# An antibody Fv against a helical face of a Nostoc STAS/SEC14 domain

The target was a STAS/SEC14 domain-containing protein from the cyanobacterium Nostoc, or possibly one domain of it. Its site comprised two largely helical stretches joined in one surface, with a short loop at the edge.

Target sequence: MVNIIDNLEQSYCVIQIGEEVTEQDTQNYLARFTHLINHQERIGFAFQYLGGKPRKSKAGEKMEGEWLRVHKKELEKYCLGIAMVTSPSIESLLKRIILKGAGKRLFGCDCELFYSLDKAEEWFKTRSQSR

Starting antibody Fv: VH: EVKLHQSGAELVNPGASVKISCKAPGYTSIGLYIEWVKQRPGHGLEWIGEILPATRLANYNEKFKDKATFTADTSSNTAYMQLSSLTSDDSAVYYCAKVEPSYWGQGTTVTVSS VL: DIELTQSPSSMYASLGERVTITCKASQDVHGRVNWFQQKPGKSPKTLIYHADNLNDGVPSRFSGSGSGQDYSLIISSLEFEDMGIYYCLQRSRYTTTFGGGTKLELK

The two are predicted to dock like this:
């Protein structure tokens, strides 16, 4: 299950990710990301994990990888940042992704860990006011 | 070099419809729009709209909203544009394009007989 | 509702000359401006994307600049093969518009 909540007046959207992510879920949210990164001034993406590590098909993971490869230059220029909003059950995994700059290398933009959505929102506000 | 390949020229009667295809071998549909562009002889380029083939979500220039309809078949890597209620103003070269990385189709000439 | 005004609509220039073509948007387009070249009987080719990024295979004499509402395409030293029509395009918001074009002819 993937649910998308737009906060476009505040220049970000929230992607709520459950423990099961279907190929259709992946297609739907990648299509929304394509729309946002191609049409918004600047946009932040907050990934809110509702449980443990999401179960995805190999085809879904490949779609995500190809999407990142294709949009890396757009993310570098128009993405405010990637916020990973953790829960207790996924914190260790997210920390490994963020450490050693792996997030920036993968996404082409800054990637940070947060323990609440409120802190991610504060981070996006700061970045949207910066030139 | 991989290019977008469009269907051939069309000679059609006023009031008819035409459907133009745009095939992109090796194209991934999930993250890239296919753009449709009109160019009348002696005129500039005019954006008709775009489709995201994987979801068939489309954005239309308001001018063409009642003229053009976009569809896609992801199993064949083909996007389509149908033009309806044709008039002489619809006589033009029509391009499909992918903006990033940039590839343009060879164009499809539509001639509406007078 | 975003209009793009290209200037000049046409021009003559000499080989080796620095050429500047401008594109003014009716509102801020946030660097989402692309530049295309079209030669007679050919499909357009993208030169510059996102205001200042040179497309693969495009000669380095081409460059783009600008922000907000004001954008420029620059040819640092004009060559014979650079003749043609140049278009700007904006893709901000959910609308896309082309500029009116600039015809570049050799003196």
């Amino acid at each position: 299950m993937v649910n998308i909540i737009d906060n476009l007046e505040q220049s970000y959207c929230v992607i709520q990710i459950g423990e099961e992510v279907t190929e259709q879920d992946t297609q739907n949210y990648l299509a929304r990301f394509t729309h946002l990164i191609n049409h918004q001034e600047r946009i932040g993406f907050a990934f809110q994990y509702l449980g443990g590590k999401p179960r995805k098909s190999k085809a879904g993971e490949k779609m995500e990888g190809e999407w990142l490869r294709v949009h890396k230059k757009e993310l570098e220029k128009y993405c405010l940042g990637i916020a990973m909003v953790t829960s207790p059950s996924i914190e260790s995994l997210l920390k490994r992704i963020i450490l050693k700059g792996a997030g920036k290398r993968l996404f082409g933009c800054d990637c940070e860990l947060f323990y609440s959505l409120d802190k991610a929102e504060e981070w996006f506000k700061t970045r949207s006011q910066s030139r | 070099e991989v290019k977008l390949h469009q269907s051939g020229a069309e000679l059609v009667n006023p009031g008819a419809s035409v459907k133009i295809s745009c095939k992109a071998p090796g194209y991934t549909s999930i993250g890239l729009y296919i753009e449709w562009v009109k160019q009348r002889p002696g005129h500039g380029l005019e954006w008709i709209g775009e489709i995201l083939p994987a979801t068939r979500l489309a954005n239309y220039n308001e001018k063409f909203k009642d003229k053009a309809t976009f569809t896609a078949d992801t199993s064949s890597n083909t996007a389509y544009m149908q033009l309806s209620s044709l008039t002489s103003d619809d006589s033009a070269v029509y391009y499909c394009a992918k903006v990033e990385p940039s590839y343009w189709g060879q164009g499809t000439t539509v001639t509406v007989s007078s | 509702d975003i209009e793009l005004t290209q200037s000049p609509s046409s021009m003559y220039a000499s080989l080796g000359e620095r050429v500047t073509i401008t594109c003014k948007a009716s509102q801020d387009v946030h660097g989402r401006v692309n530049w295309f070249q079209q030669k007679p009987g050919k499909s357009p080719k993208t030169l510059i994307y996102h205001a200042d990024n040179l497309n693969d295979g495009v000669p380095s004499r081409f460059s783009g600049s600008g922000s907000g509402q004001d954008y420029s395409l620059i040819i640092s030293s004009l060559e014979f093969e650079d003749m043609g029509i140049y278009y700007c395009l904006q893709r901000s918001r959910y609308t896309t518009t082309f500029g009116g074009g600039t015809k570049l002819e050799l003196k």

Numbering runs sequentially along each chain, with no antibody scheme, and binder residues are labelled heavy or light. All structures and binding effects here are computed estimates, which only experiment could confirm.

The site ran from target Gln27 to Glu41 and from Ala59 to Tyr78. The starting heavy chain lay against target Leu30, Ala31, Thr34 and Val70, while the light chain met the more polar surface around target Asn38 to Glu41, Lys77 and Tyr78. Each trial was compared with the parent, the best design up to that point.

## Heavy CDR1 and the light-chain contacts

In trial 1, heavy G31D/L32F was less likely to bind, by the model. Heavy Gly31 had hydrogen-bonded to target His71 through its backbone, and heavy Leu32 had rested on target Val70. The variant could not be placed reliably, so its contacts offered no explanation. Both replacements added bulk, and the aspartate may also have brought negative charge near target Glu66.

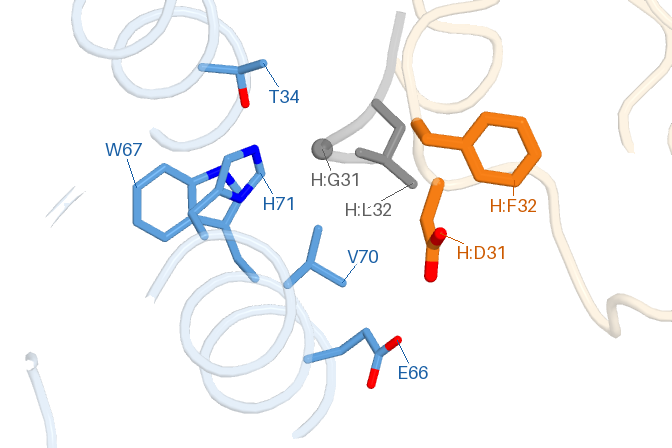
Heavy G31D/L32F laid onto the parent's pose near target Glu66, Val70 and His71, with old side chains gray, new ones orange and target residues blue. Each close-up shows one of several predicted models, with close polar atoms joined by dashes; the text goes by what most predictions agree on, which may be fewer bonds.

Trial 2, light Y49S/R91I, also lowered the modelled likelihood of binding. Light Tyr49, in the framework, had leaned on target Lys73, and light Arg91 in CDR3 had hydrogen-bonded to target Asn38. Serine lacks the ring's broad surface and isoleucine has no side-chain donor, but with the pose uncertain, neither could be singled out.

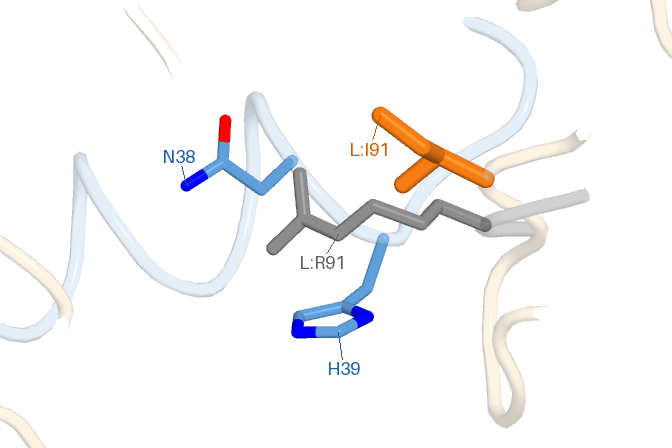
Light R91I beside target Asn38 and His39.

Trial 3 tested heavy L32F alone, and the model judged it less likely to bind, again without a dependable pose. The space beside target Val70 perhaps suited leucine better than a large, rigid ring. Phenylalanine was enough to cause a setback, which left the aspartate's part in trial 1 unknown.

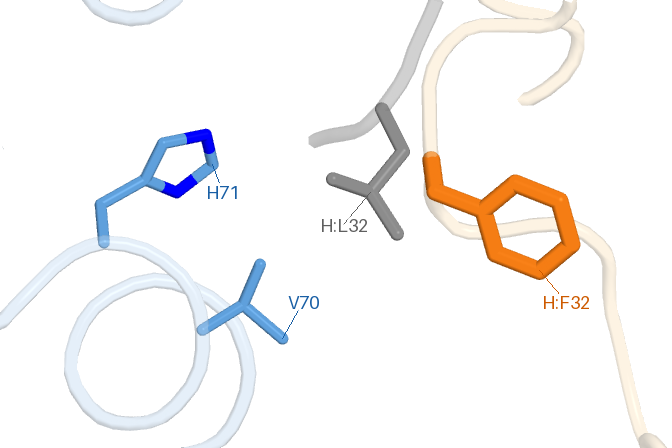
Heavy L32F laid onto the parent's pose beside target Val70 and His71.

## Around target His39, Glu74 and Lys77

Heavy E100Q, in trial 4, left the design about as likely to bind by the model, and was not kept. Heavy Glu100 in CDR3 had sat close to the like charge of target Glu74, whereas glutamine only grazed that residue and Val70. Elsewhere, heavy Tyr33 and light Tyr94 gained hydrogen bonds to target His35, and heavy Tyr33 reached target His39. Relieving the repulsion was apparently not enough.

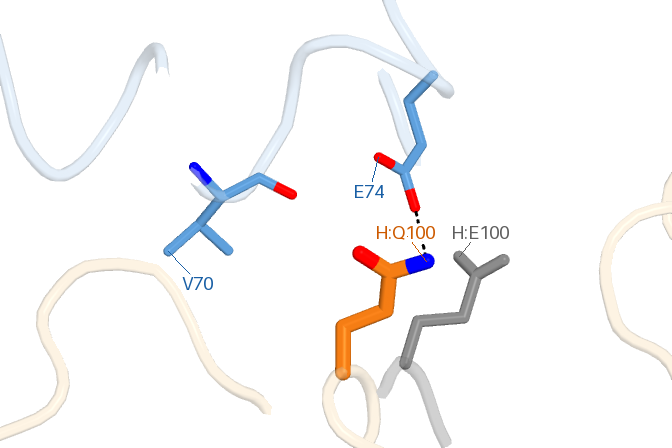
Heavy E100Q near target Val70 and Glu74.

With heavy Y33W/E50D in trial 5, predicted binding became less likely. Heavy Tyr33 had lain against target Thr34, and heavy Glu50 in CDR2 had hydrogen-bonded to target His39. No clear arrangement emerged for the variant. Tryptophan may have crowded the helix, or the shorter aspartate may have fallen short of the histidine.

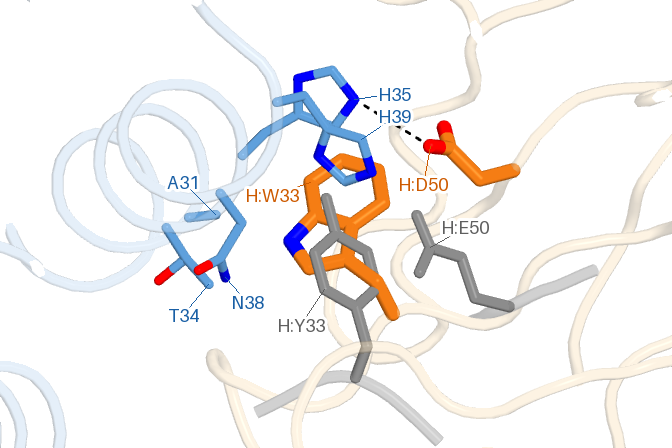
Heavy Y33W/E50D facing target Thr34, His35, Asn38 and His39.

Trial 6 combined heavy N59M with light R32H and was less likely to bind in the model, which settled on no trustworthy pose. Heavy Asn59 had only brushed target His35 and His39. Light Arg32, however, had hydrogen-bonded to the backbone of target Ile37, Asn38 and Gln40 while lying against Asn38 and Tyr78. Arginine suits the carbonyls exposed at a helix end, and histidine lacks its reach, making this the likelier, though unisolated, cause.

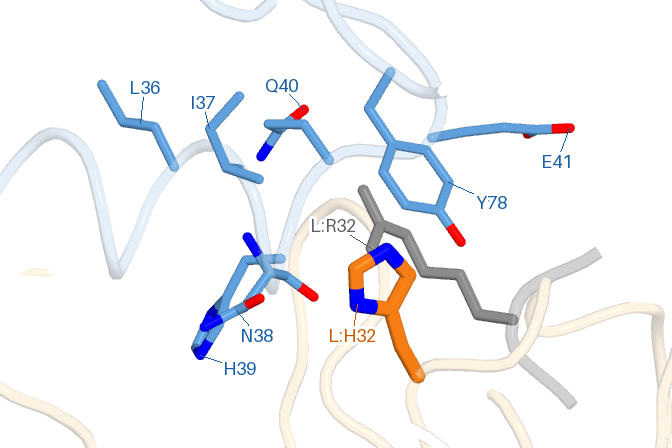
Light R32H beside target Ile37, Asn38, Gln40 and Tyr78.

In trial 7, heavy E100R with light G31E was more likely to bind, by the model, and became the parent. Heavy Arg100 formed a salt bridge with target Glu74 where like charges had faced each other. Light Glu31 kept glycine's backbone hydrogen bond to target Tyr78 and added packing and a salt bridge with target Lys77. Light His50 also gained a hydrogen bond to target Glu74, while light Arg91 lost its bond to target Asn38. Matching charges along this helix plausibly helped, though the credit belonged to the pair.

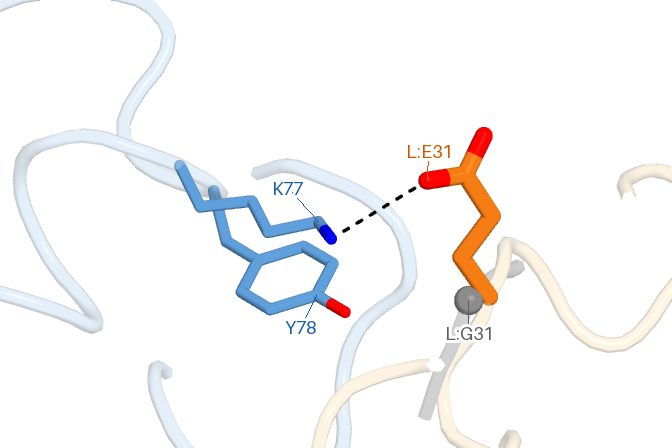
Light G31E beside target Lys77 and Tyr78.

## The Gln40 loop and the helix around Leu30

Trial 8, heavy L32V with light S92Y, raised the modelled chance of binding and was carried forward. Light Ser92 had made no lasting contact, but tyrosine stretched across target Gln40 and Glu41 and hydrogen-bonded to the latter. Heavy Val32 lost leucine's steady contact with target Val70. Meanwhile heavy Arg100 settled against target Lys73 and Glu74, light Arg91 gained a backbone hydrogen bond to target His39, and heavy Thr55 left target Ala31. The tyrosine, with both a flat surface and a hydroxyl for this polar loop, seemed the likelier contributor.

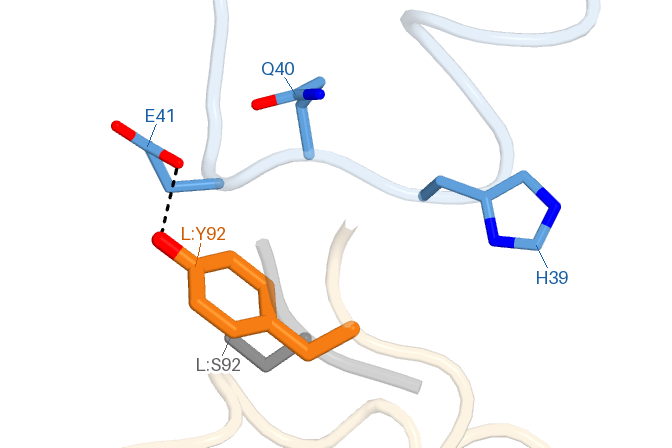
Light S92Y beside target His39, Gln40 and Glu41.

The single replacement heavy A54M, in trial 9, gave a new parent that the model found more likely to bind. Alanine in this CDR2 position had not engaged the target, whereas methionine lay across target Gln27, Leu30 and Ala31. Heavy Ile30 moved from target Gln27 and Leu30 to Glu66, which heavy Ser29 no longer touched. A long, flexible, nonpolar side chain apparently fitted this patch well.

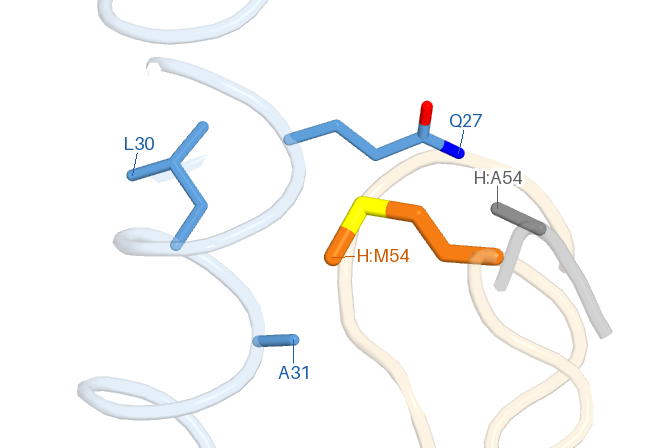
Heavy A54M against target Gln27, Leu30 and Ala31.

Heavy M54L with light R93Q made trial 10 far less likely to bind, by the model. Besides exchanging that methionine for a branched side chain, it removed light Arg93, which had held target His39 through backbone hydrogen bonds, hydrogen-bonded to Gln40 and formed a salt bridge with Glu41. Glutamine cannot supply the charge, but the variant's position was unresolved and either change could have mattered.

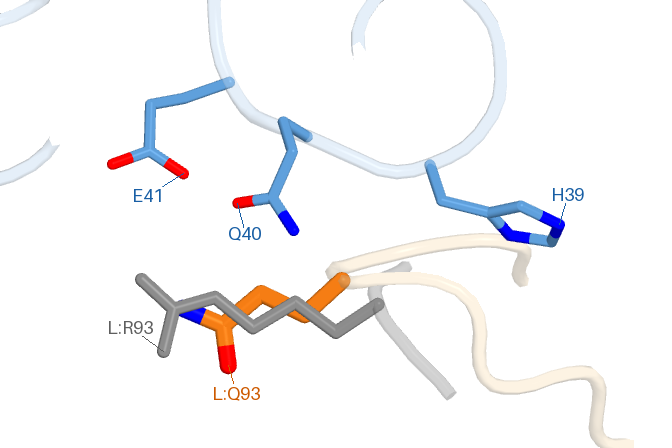
Light R93Q laid onto the parent's pose near target His39, Gln40 and Glu41.

In trial 11, light E31L/R91S sharply reduced the predicted likelihood of binding. Light Leu31 touched target Lys77 and Tyr78 and kept the backbone bond to Tyr78, but the salt bridge to Lys77 was gone. Light Ser91 kept its backbone bond to target His39 without arginine's packing there. Light Asn53 gained a hydrogen bond to target Lys77, and light His30 lost its backbone bond to target Tyr78. Retained backbone bonds and nonpolar contact seemingly could not make up for the two charged side chains.

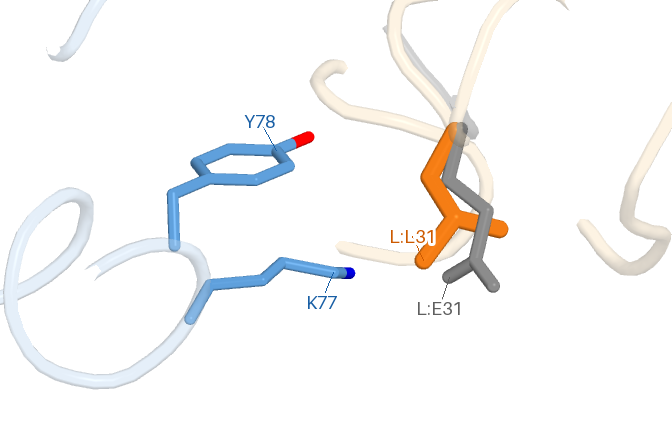
Light E31L beside target Lys77 and Tyr78.

## Target Met63 to Glu74 and the loop edge

Trial 12 introduced heavy G31L/R56G, which was more likely to bind in the model and became the parent. Heavy Leu31 preserved the backbone bond to target His71 and added packing against Glu66 and Trp67. Nearby, heavy Tyr27 reached target Lys62 and heavy Thr28 met target Glu66 and Val70, while heavy Ile30 released Glu66. Heavy position 56 had no steady contact before or after, so the leucine's nonpolar packing was the more evident explanation, although glycine could have acted through loop shape.

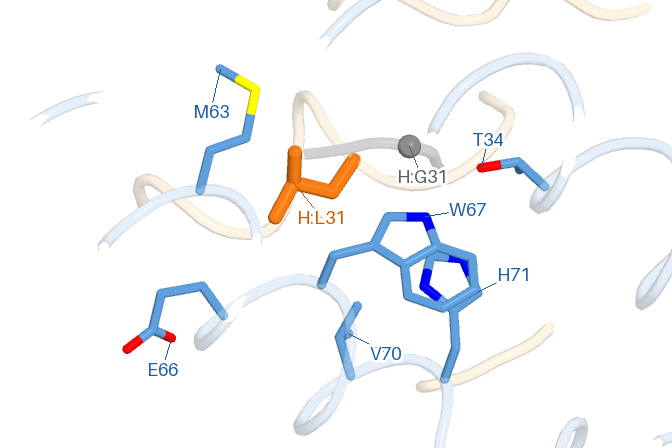
Heavy G31L near target Glu66, Trp67 and His71.

Light R93Y alone, in trial 13, left the design far less likely to bind, by the model, and without a reliable pose. The parent's arginine had combined backbone bonds to target His39 with a salt bridge to Glu41. Both neutral replacements at this position had now appeared in large losses, suggesting that arginine's charge and reach mattered.

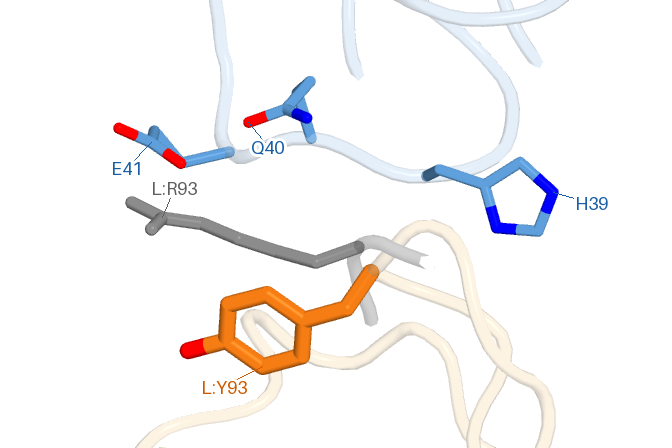
Light R93Y laid onto the parent's pose near target His39, Gln40 and Glu41.

For trial 14, heavy M54V/R100M, the model rated binding less likely. Heavy Met54 had covered target Gln27, Leu30, Ala31 and Met63, but valine reached only Gln27 and Met63. Heavy Met100 still touched target Glu74, yet lacked arginine's salt bridge, its contact with Lys73 and its hydrogen bond to the Val70 backbone. New contacts from heavy Leu31 to target Met63, and a salt bridge from light Arg32 to target Glu74, evidently did not compensate.

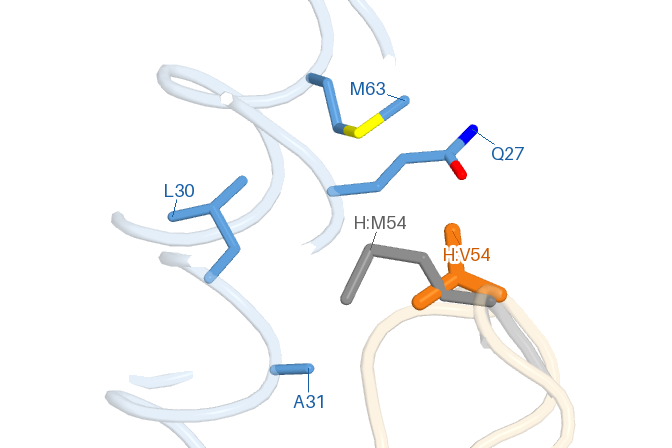
Heavy M54V beside target Gln27, Leu30, Ala31 and Met63.

## The whole interface

The best design came from trial 12 and carried heavy G31L/L32V/A54M/R56G/E100R and light G31E/S92Y. By the model, it was far more likely to bind than the start, with a confidently predicted interface in which heavy Val32 did touch target Val70.

Final sequence: VH: EVKLHQSGAELVNPGASVKISCKAPGYTSILVYIEWVKQRPGHGLEWIGEILPMTGLANYNEKFKDKATFTADTSSNTAYMQLSSLTSDDSAVYYCAKVRPSYWGQGTTVTVSS VL: DIELTQSPSSMYASLGERVTITCKASQDVHERVNWFQQKPGKSPKTLIYHADNLNDGVPSRFSGSGSGQDYSLIISSLEFEDMGIYYCLQRYRYTTTFGGGTKLELK

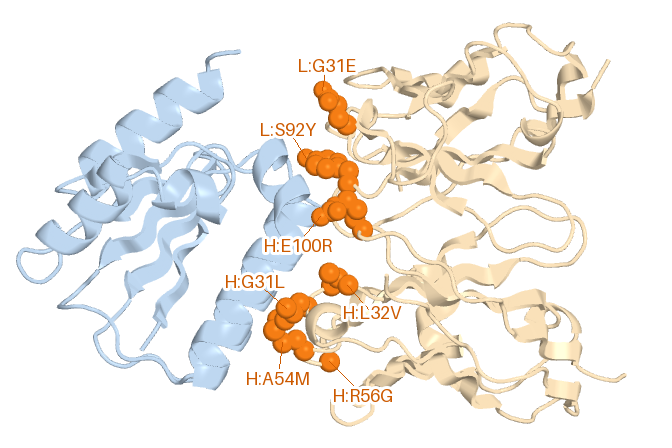
The final complex, with the target pale blue, the binder pale orange and side chains that differ from the start shown as orange spheres.

The predictions favored nonpolar coverage on one side of the site and matched charges on the other. Heavy position 54 suited a long, flexible methionine over target Leu30 and Ala31. Mostly on the evidence of paired replacements, heavy 31 suited leucine against target Trp67, heavy 100 arginine opposite target Glu74, light 31 glutamate opposite target Lys77, and light 92 tyrosine over target Gln40 and Glu41.

They also favored keeping the network around the end of the target's first helical stretch, formed by light Arg32, Arg91 and Arg93 and heavy Tyr33 and Glu50. The clearest things to avoid were phenylalanine at heavy 32 and tyrosine in place of light Arg93. Less certainly, the predictions argued against branched side chains at heavy 54 and against neutralizing the partners of target Glu74 and Lys77.